Side-chain changes in a minibinder against a DUF4878 domain-containing protein

The target, a DUF4878 domain-containing protein from unclassified candidate division Zixibacteria: MKKKKCSYSILVFLLFISCSSGNKPKDTVMSFFGAMRSADTLGIERTLDLEQILAERKNEFLETGRTAEAESLNKDKLIGELTVGNLNQMWLKNQIVVGKTEKQGDTATVEVSFIDTNTGTQYYNKMALYRKDKVWKIFAFKVLK

The starting binder, 63 residues long: MSFFELLAKGYRFYVKDNILYAKSKDGERIVIKKGVKPSEMVEVIVDYTNTDDEDDKLYLLKF

Folding the sequences together gives this model.
Amino acid sequence: MKKKKCSYSILVFLLFISCSSGNKPKDTVMSFFGAMRSADTLGIERTLDLEQILAERKNEFLETGRTAEAESLNKDKLIGELTVGNLNQMWLKNQIVVGKTEKQGDTATVEVSFIDTNTGTQYYNKMALYRKDKVWKIFAFKVLK
Amino acid sequence: MSFFELLAKGYRFYVKDNILYAKSKDGERIVIKKGVKPSEMVEVIVDYTNTDDEDDKLYLLKF
Repeated sequence: MKKKKCSYSILVFLLFISCSSGNKPKDTVMSFFGAMRSADTLGIERTLDLEQILAERKNEFLETGRTAEAESLNKDKLIGELTVGNLNQMWLKNQIVVGKTEKQGDTATVEVSFIDTNTGTQYYNKMALYRKDKVWKIFAFKVLK
Repeated sequence: MSFFELLAKGYRFYVKDNILYAKSKDGERIVIKKGVKPSEMVEVIVDYTNTDDEDDKLYLLKF
């Protein structure tokens, strides 16, 4: 009976991929949209600073007098919107263009455009990123409606 | 002028009768390219305005 020991090759491959991913701000942005496409909650958590994005959304609600909405918002609701909810549907029905990167040390912005070829709707976004522990993470973007 | 610069200035792209246009906020309409199907619009825009500069390079994601 022949036994194949293929698990060593898989382990080496995974380590090599992990070492090379996330080196550029655009890579993080493209990985984030890929995670949205596949409803990959772990991939969203790896590419976003959910604590900071959640905090900014809560603050926006509080500043506009929408206290109940700020209080009801949590990470699970935000992840739900990004994987299966309205934000996922709103963004991923478009073709997405990832464009210009501007870096300043450990911070960066990446331009993103959303184009619905059926309706002609086009809108523009900048994603803000920071680098920590050799990994770029998205910490701010606008939710456009 | 690049794709993102045009969008930031308020231009919007559309296809009508297989012609790709860019339309400004003021209503000015510019013909970009003929022979473009609606389904090809974004690919054509990206190809037409793309660059080899790594920081400015455009990537099209389709879902």

The site is made mostly of target strands. The binder's fourth strand pairs with the backbone of target I96 and V98, and its tail reaches the target's helical M30, F33 and R37. The binder's two helices lie over a surface that includes target V97, S113, I115 and Y124. All structures and binding outcomes here are computed, not measured. Each variant is made from the working design, the best one so far.

K62, in the binder's tail, rests against target Q95, while V44 in its second helix makes no lasting target contact. Tighter or looser binding after V44A + K62S?

Prediction: Tighter, and this becomes the working design. A44 also lacks a steady contact and S62 only grazes Q95, so the contacts do not explain the gain.

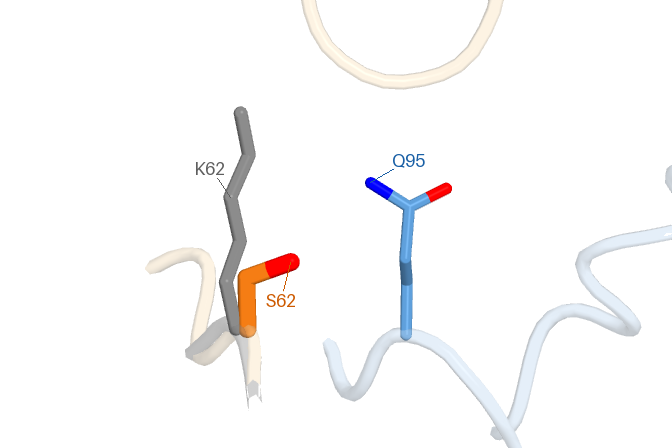
K62S beside target Q95, with the old side chain gray, the new one orange and the target blue. Throughout, dashed lines are the polar contacts of just the one model drawn; a bond that most other predictions lack is treated as absent in the text.

In a binder loop, D55 forms backbone hydrogen bonds with target K26 and T101, and L58 lies on target V97 and G99. Is the D55N + L58F variant worse at binding than the working design?

Prediction: Yes, worse. F58 keeps the same partners, but N55 loses T101 and binder E54 loses its bond to K26. The loop is probably less well anchored, through either change.

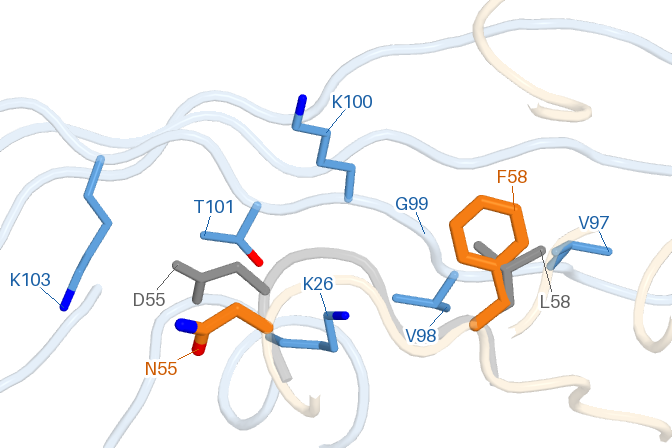
D55N + L58F near target K26, V97, G99 and T101.

L7, in the binder's first helix, leans on target Y124. Following L7H, how does binding compare with the working design?

Prediction: It is weaker. H7 touches target Q122 as well as Y124, but binder F3 leaves target V97. A polar ring may suit this spot less well than a nonpolar leucine.

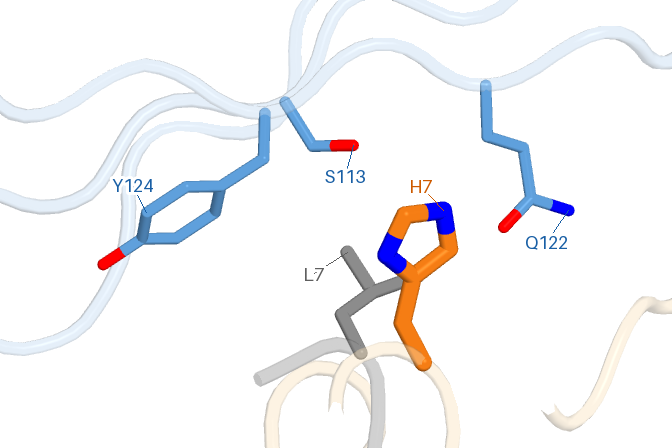
L7H among target S113, Q122 and Y124.

M41, in the binder's second helix, only brushes target I115, G120 and Q122. Tighter or looser binding after M41N?

Prediction: Much looser. N41 has no steady contact and the binder shifts, taking its F3 off target S113 and its F4 off target G99 and E111. Methionine may support the packing that positions these rings.

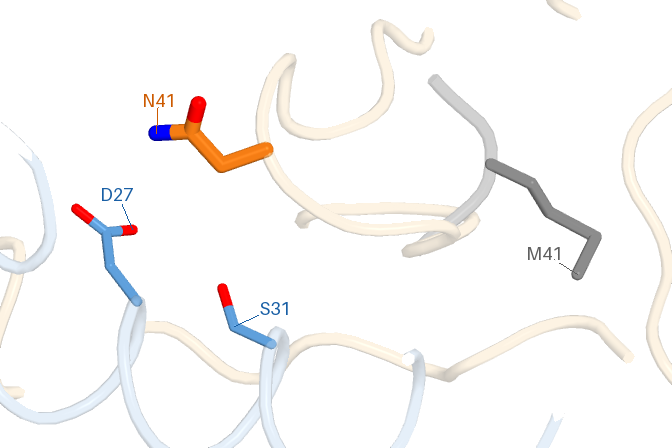
M41N, with the old binder laid onto the new pose, near target D27 and S31.

The backbone of binder F13, in the first strand, hydrogen-bonds to target Q122, and binder L58 covers target V97 and G99. Does F13W + L58A bind worse than the working design?

Prediction: Yes, far worse, and the binder cannot be placed reliably. Added bulk at 13, lost nonpolar surface at 58, or both could be responsible.

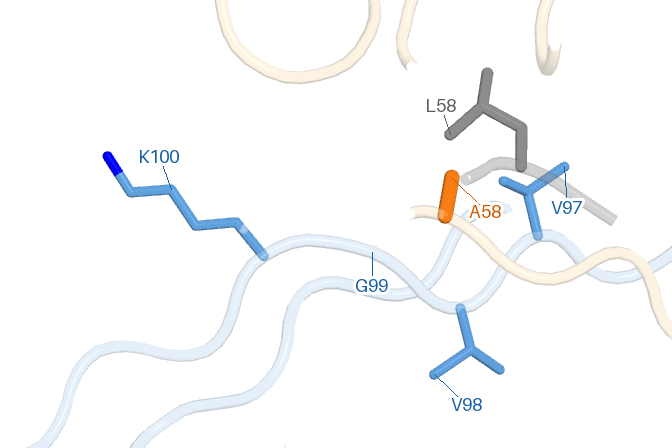
L58A beside target V97, V98, G99 and K100.

Binder S62 makes only glancing contact with target Q95. Following S62K, how does binding compare with the working design?

Prediction: It is stronger, and the change is kept. The restored lysine lies against Q95 again, probably thanks to its longer chain. Only V44A now differs from the start, so the earlier gain appears to belong to that change.

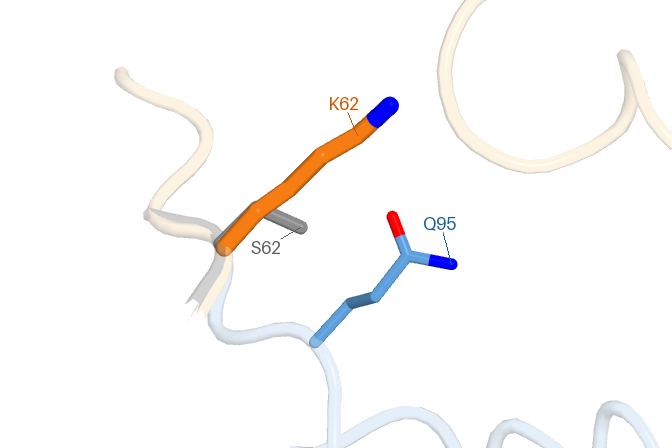
S62K next to target Q95.

Binder E28, in the third strand, has no lasting target contact, while M41 now sits against target G120. Tighter or looser binding after E28K + M41I?

Prediction: Looser. K28 finds no partner, I41 just grazes target Q122, and binder V46 loses target V97. Branched isoleucine may reseat the second helix, though the charge reversal could also contribute.

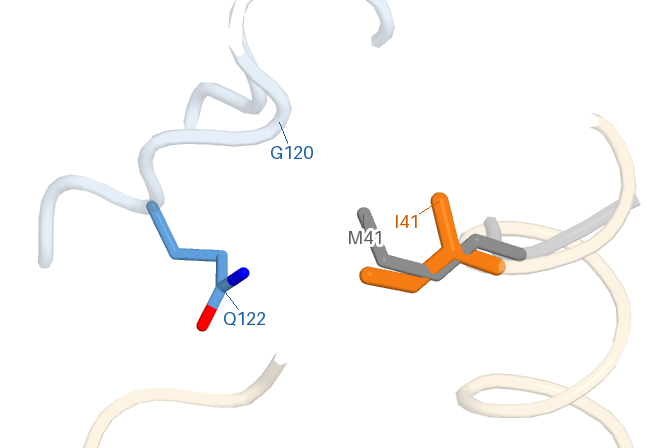
M41I near target G120 and Q122.

Binder L7 offers a nonpolar surface to the ring of target Y124. Is the L7Q variant worse at binding than the working design?

Prediction: Yes, much worse. Q7 trades Y124 for a hydrogen bond to target S113, and binder R12, M41 and L61 lose contacts with target Q122, G120 and I96, respectively. As with histidine, polarity seems a poor substitute for leucine's fit.

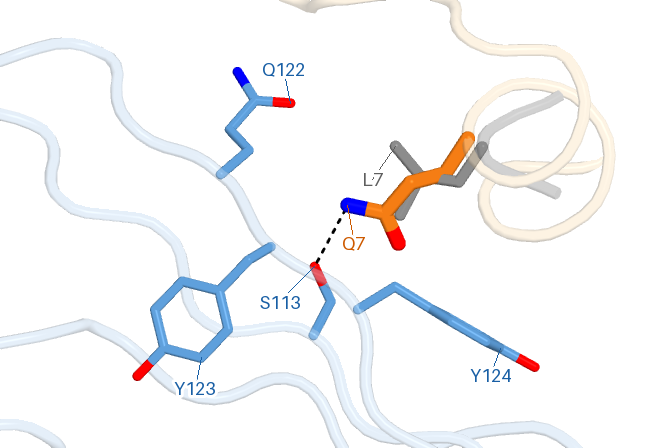
L7Q among target S113, Q122, Y123 and Y124.

F4, in the binder's first helix, nestles among target V97, G99, E111, V112, S113 and Y124. Following F4Y, how does binding compare with the working design?

Prediction: It is far weaker. Y4 keeps E111 and Y124 but leaves the rest for target N125 and K126. The hollow over G99 probably cannot accommodate the added hydroxyl.

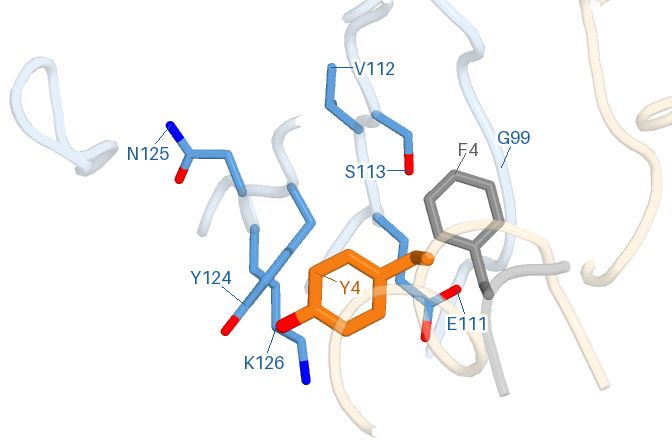
F4Y with target G99, E111, Y124, N125 and K126.

Binder L61, in the fourth strand, fits against target M30, F33, I96 and V98, while F4 occupies the hollow over target G99. Tighter or looser binding after F4W + L61R?

Prediction: Much looser, with no dependable model of the complex. Tryptophan may be too large, and arginine brings charge to a nonpolar patch, but their effects cannot be separated.

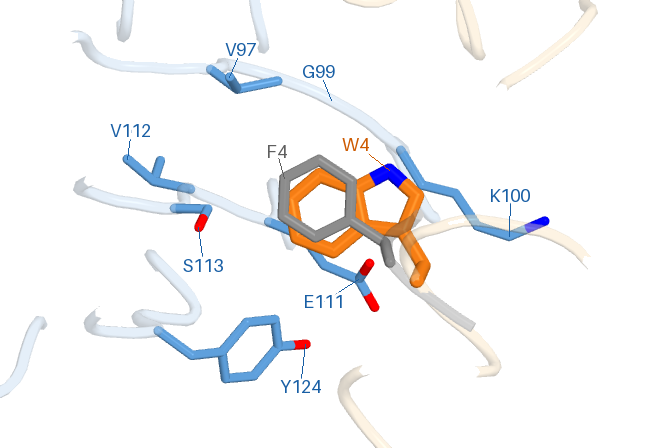
F4W among target V97, G99, E111 and Y124.

Binder V42, in the second helix, presses on target Q95 and I115, and K23 in its second strand has no steady target partner. Does K23V + V42L bind worse than the working design?

Prediction: Yes, far worse. No trustworthy bound arrangement emerges to explain it. Leucine might crowd a close fit, or K23V might disturb the binder's fold.

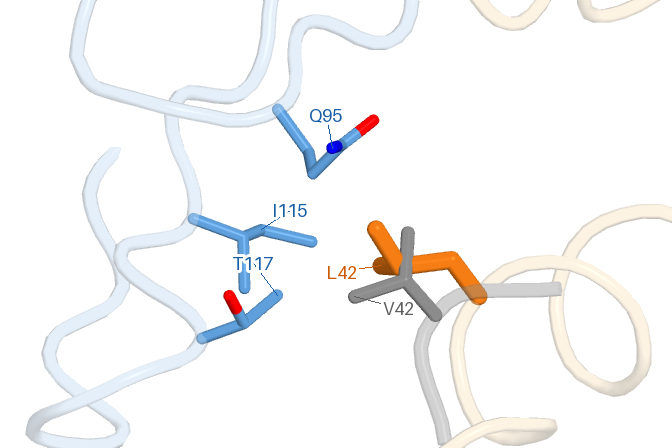
V42L near target Q95, I115 and T117.

Binder F3, in the first helix, touches target V97, S113 and Q122, and the binder's last residue, F63, lies against target F33, R37, L92 and I96. Following F3L + F63Q, how does binding compare?

Prediction: It is weaker than in the working design. L3 loses Q122, and Q63 swaps the ring's packing for hydrogen bonds to the backbone of target L92 and N94. Binder F4 also slides off target V97, G99 and V112. The new bonds apparently do not repay the lost packing.

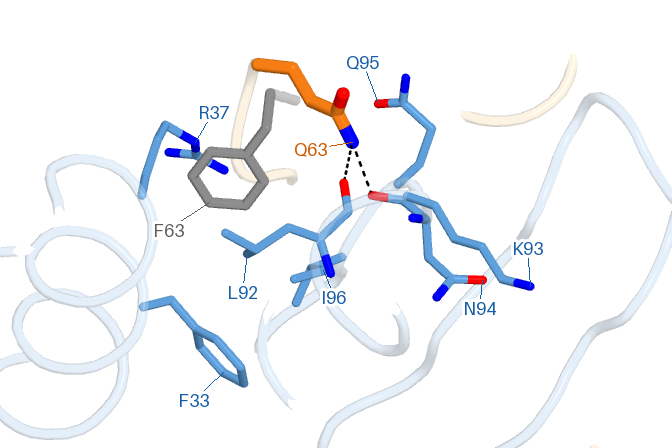
F63Q beside target F33, R37, L92, N94 and I96.

Binder F4 covers target V97 and G99, and binder L61 meets the patch around target M30 and F33. Tighter or looser binding after F4E + L61A?

Prediction: Much looser, and the binder's position is uncertain. Glutamate would put a negative charge near target E111, and alanine would leave the patch underfilled. Either could account for the loss.

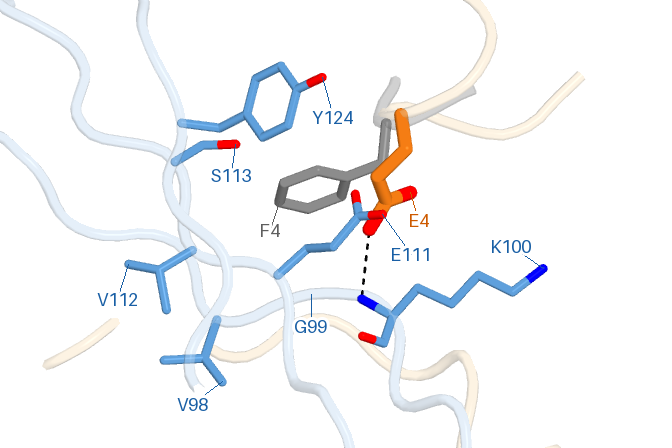
F4E among target G99, E111, S113 and Y124.

In the binder's loop, E54 touches target K24 and bonds through its backbone to target K26, while L58 rests on target V97 and G99. Is E54D + L58I worse at binding than the working design?

Prediction: Yes, worse. D54 keeps the K26 bond and forms a salt bridge with K24, but I58 only skims target V97, V98 and G99. Poorer packing may outweigh the new charge pair.

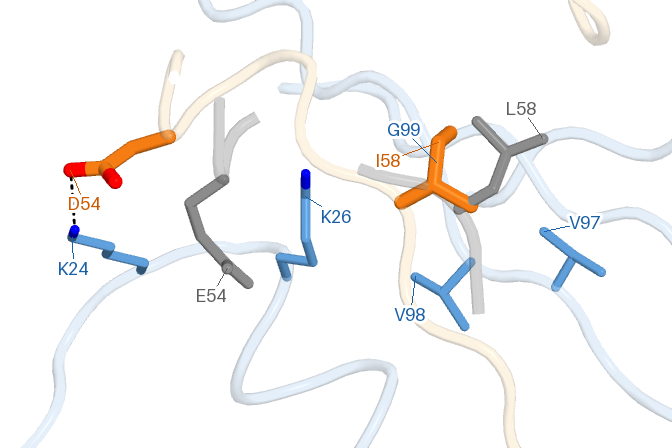
E54D + L58I with target K24, K26, V97 and G99.

In the binder's first helix, F3 contacts target V97, S113 and Q122, and A8 just reaches target Y124. Following F3Y + A8K, how does binding compare with the working design?

Prediction: It is stronger, and both changes carry forward. Y3 gives up V97 but hydrogen-bonds to S113, while K8 lies along Y124 and forms a salt bridge with target E111. Together these seem to outweigh the lost contacts of binder R12 and M41 with target Q122 and G120, though neither change is tested alone.

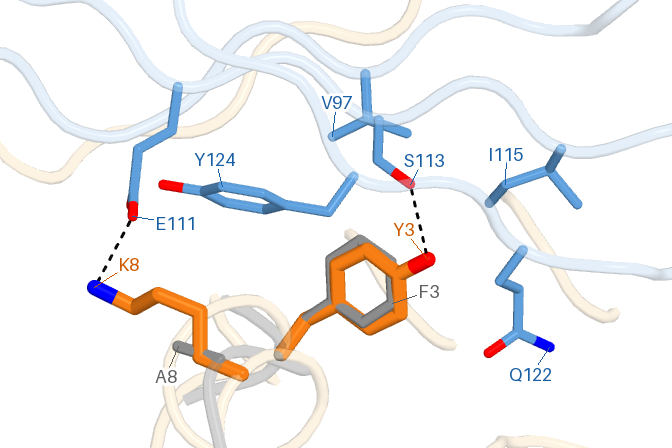
F3Y + A8K with target E111, S113, Q122 and Y124.

Binder R12, in the first strand, now only brushes target Q122. Binder Y59, in the fourth, lies on target K26 and M30 and pairs with the backbone of target V98. Tighter or looser binding after R12E + Y59W?

Prediction: Much looser. E12 has no steady contact, W59 keeps M30 and V98 but loses K26, and binder Y3 leaves Q122. The larger ring, the reversed charge or both may be the cause.

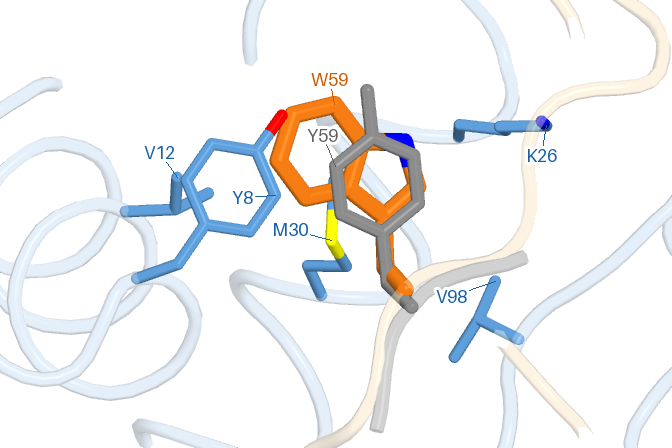
Y59W near target K26, M30 and V98.

The ring of binder F4 spans the hollow from target V97 to Y124. Is the F4L variant worse at binding than the working design?

Prediction: Yes, far worse. L4 retains only target E111, and binder Y3 loses target Q122. Being nonpolar is evidently insufficient here without the ring's size and flat shape.

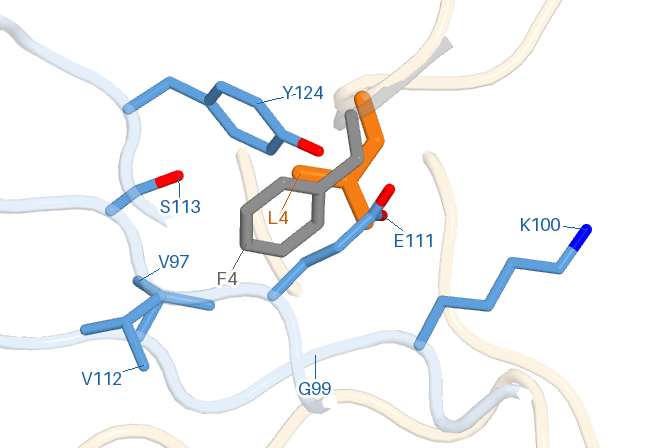
F4L among target V97, G99, E111 and Y124.

Binder F4 reaches target G99, Y124 and their neighbors, and F13 bonds through its backbone to target Q122. Following F4M + F13Y, how does binding compare with the working design?

Prediction: It is much weaker. Y13 keeps the bond, whereas M4 misses G99 and Y124. The other variants at position 4 point to the missing phenyl ring, although F13Y may contribute.

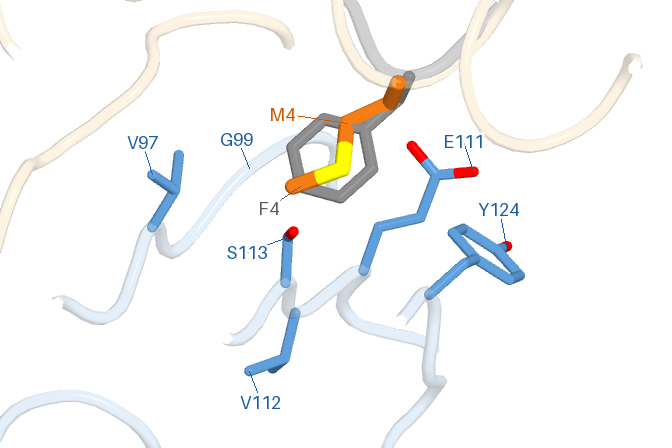
F4M among target V97, G99, S113 and Y124.

Binder L7 and K8 both lie against target Y124, and K8 also pairs with target E111. Tighter or looser binding after L7I + K8Q?

Prediction: Looser. Both new residues still touch Y124, and Q8 hydrogen-bonds to it, but the salt bridge is gone. Lost charge pairing is a likely reason, though isoleucine's branching could also matter.

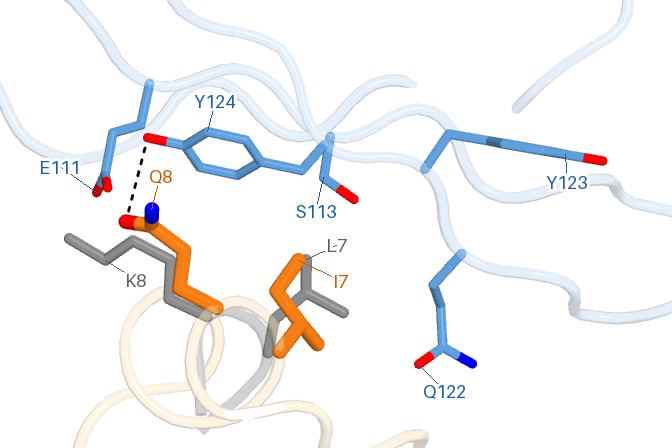
L7I + K8Q with target E111, S113, Q122 and Y124.

The best design overall carries F3Y + A8K + V44A and is predicted to bind far better than the start, with a confidently modelled interface: MSYFELLKKGYRFYVKDNILYAKSKDGERIVIKKGVKPSEMVEAIVDYTNTDDEDDKLYLLKF

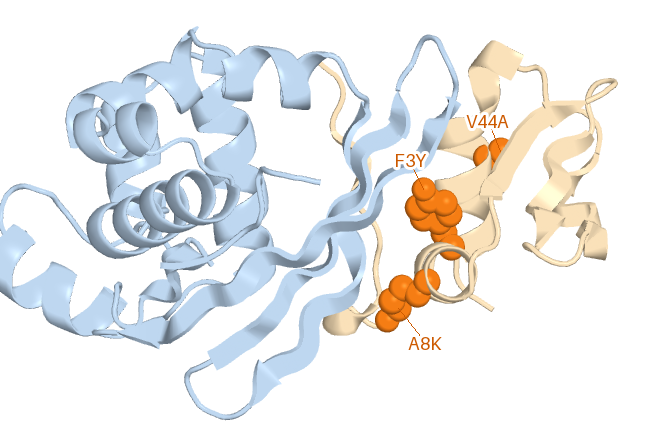
The whole final complex, with the target pale blue, the binder pale orange and the side chains that differ from the start as orange spheres.

The predictions favor a binder built around closely fitted nonpolar side chains. The clearest preference is phenylalanine at binder position 4, over target G99, where even tyrosine or leucine costs a great deal. Leucine is favored over polar residues at 7, against target Y124. Nearby, tyrosine at 3 and lysine at 8 are favored as a pair, supplying a hydroxyl for target S113 and a positive charge for target E111.

Along the strand pairing and tail, the models favor keeping binder L58 on target V97 and G99, Y59 on K26 and M30, and L61 and F63 on the patch around F33 and I96. They also favor binder V42 against target I115 and a loop whose backbone reaches target K26 and T101, though the evidence for all these positions comes from combined changes. Binder M41, A44 and K62 are preferred too, despite little or no steady target contact in the final model. The predictions argue against resizing well-seated side chains, putting charge into nonpolar patches, and trading existing packing for a new hydrogen bond or salt bridge.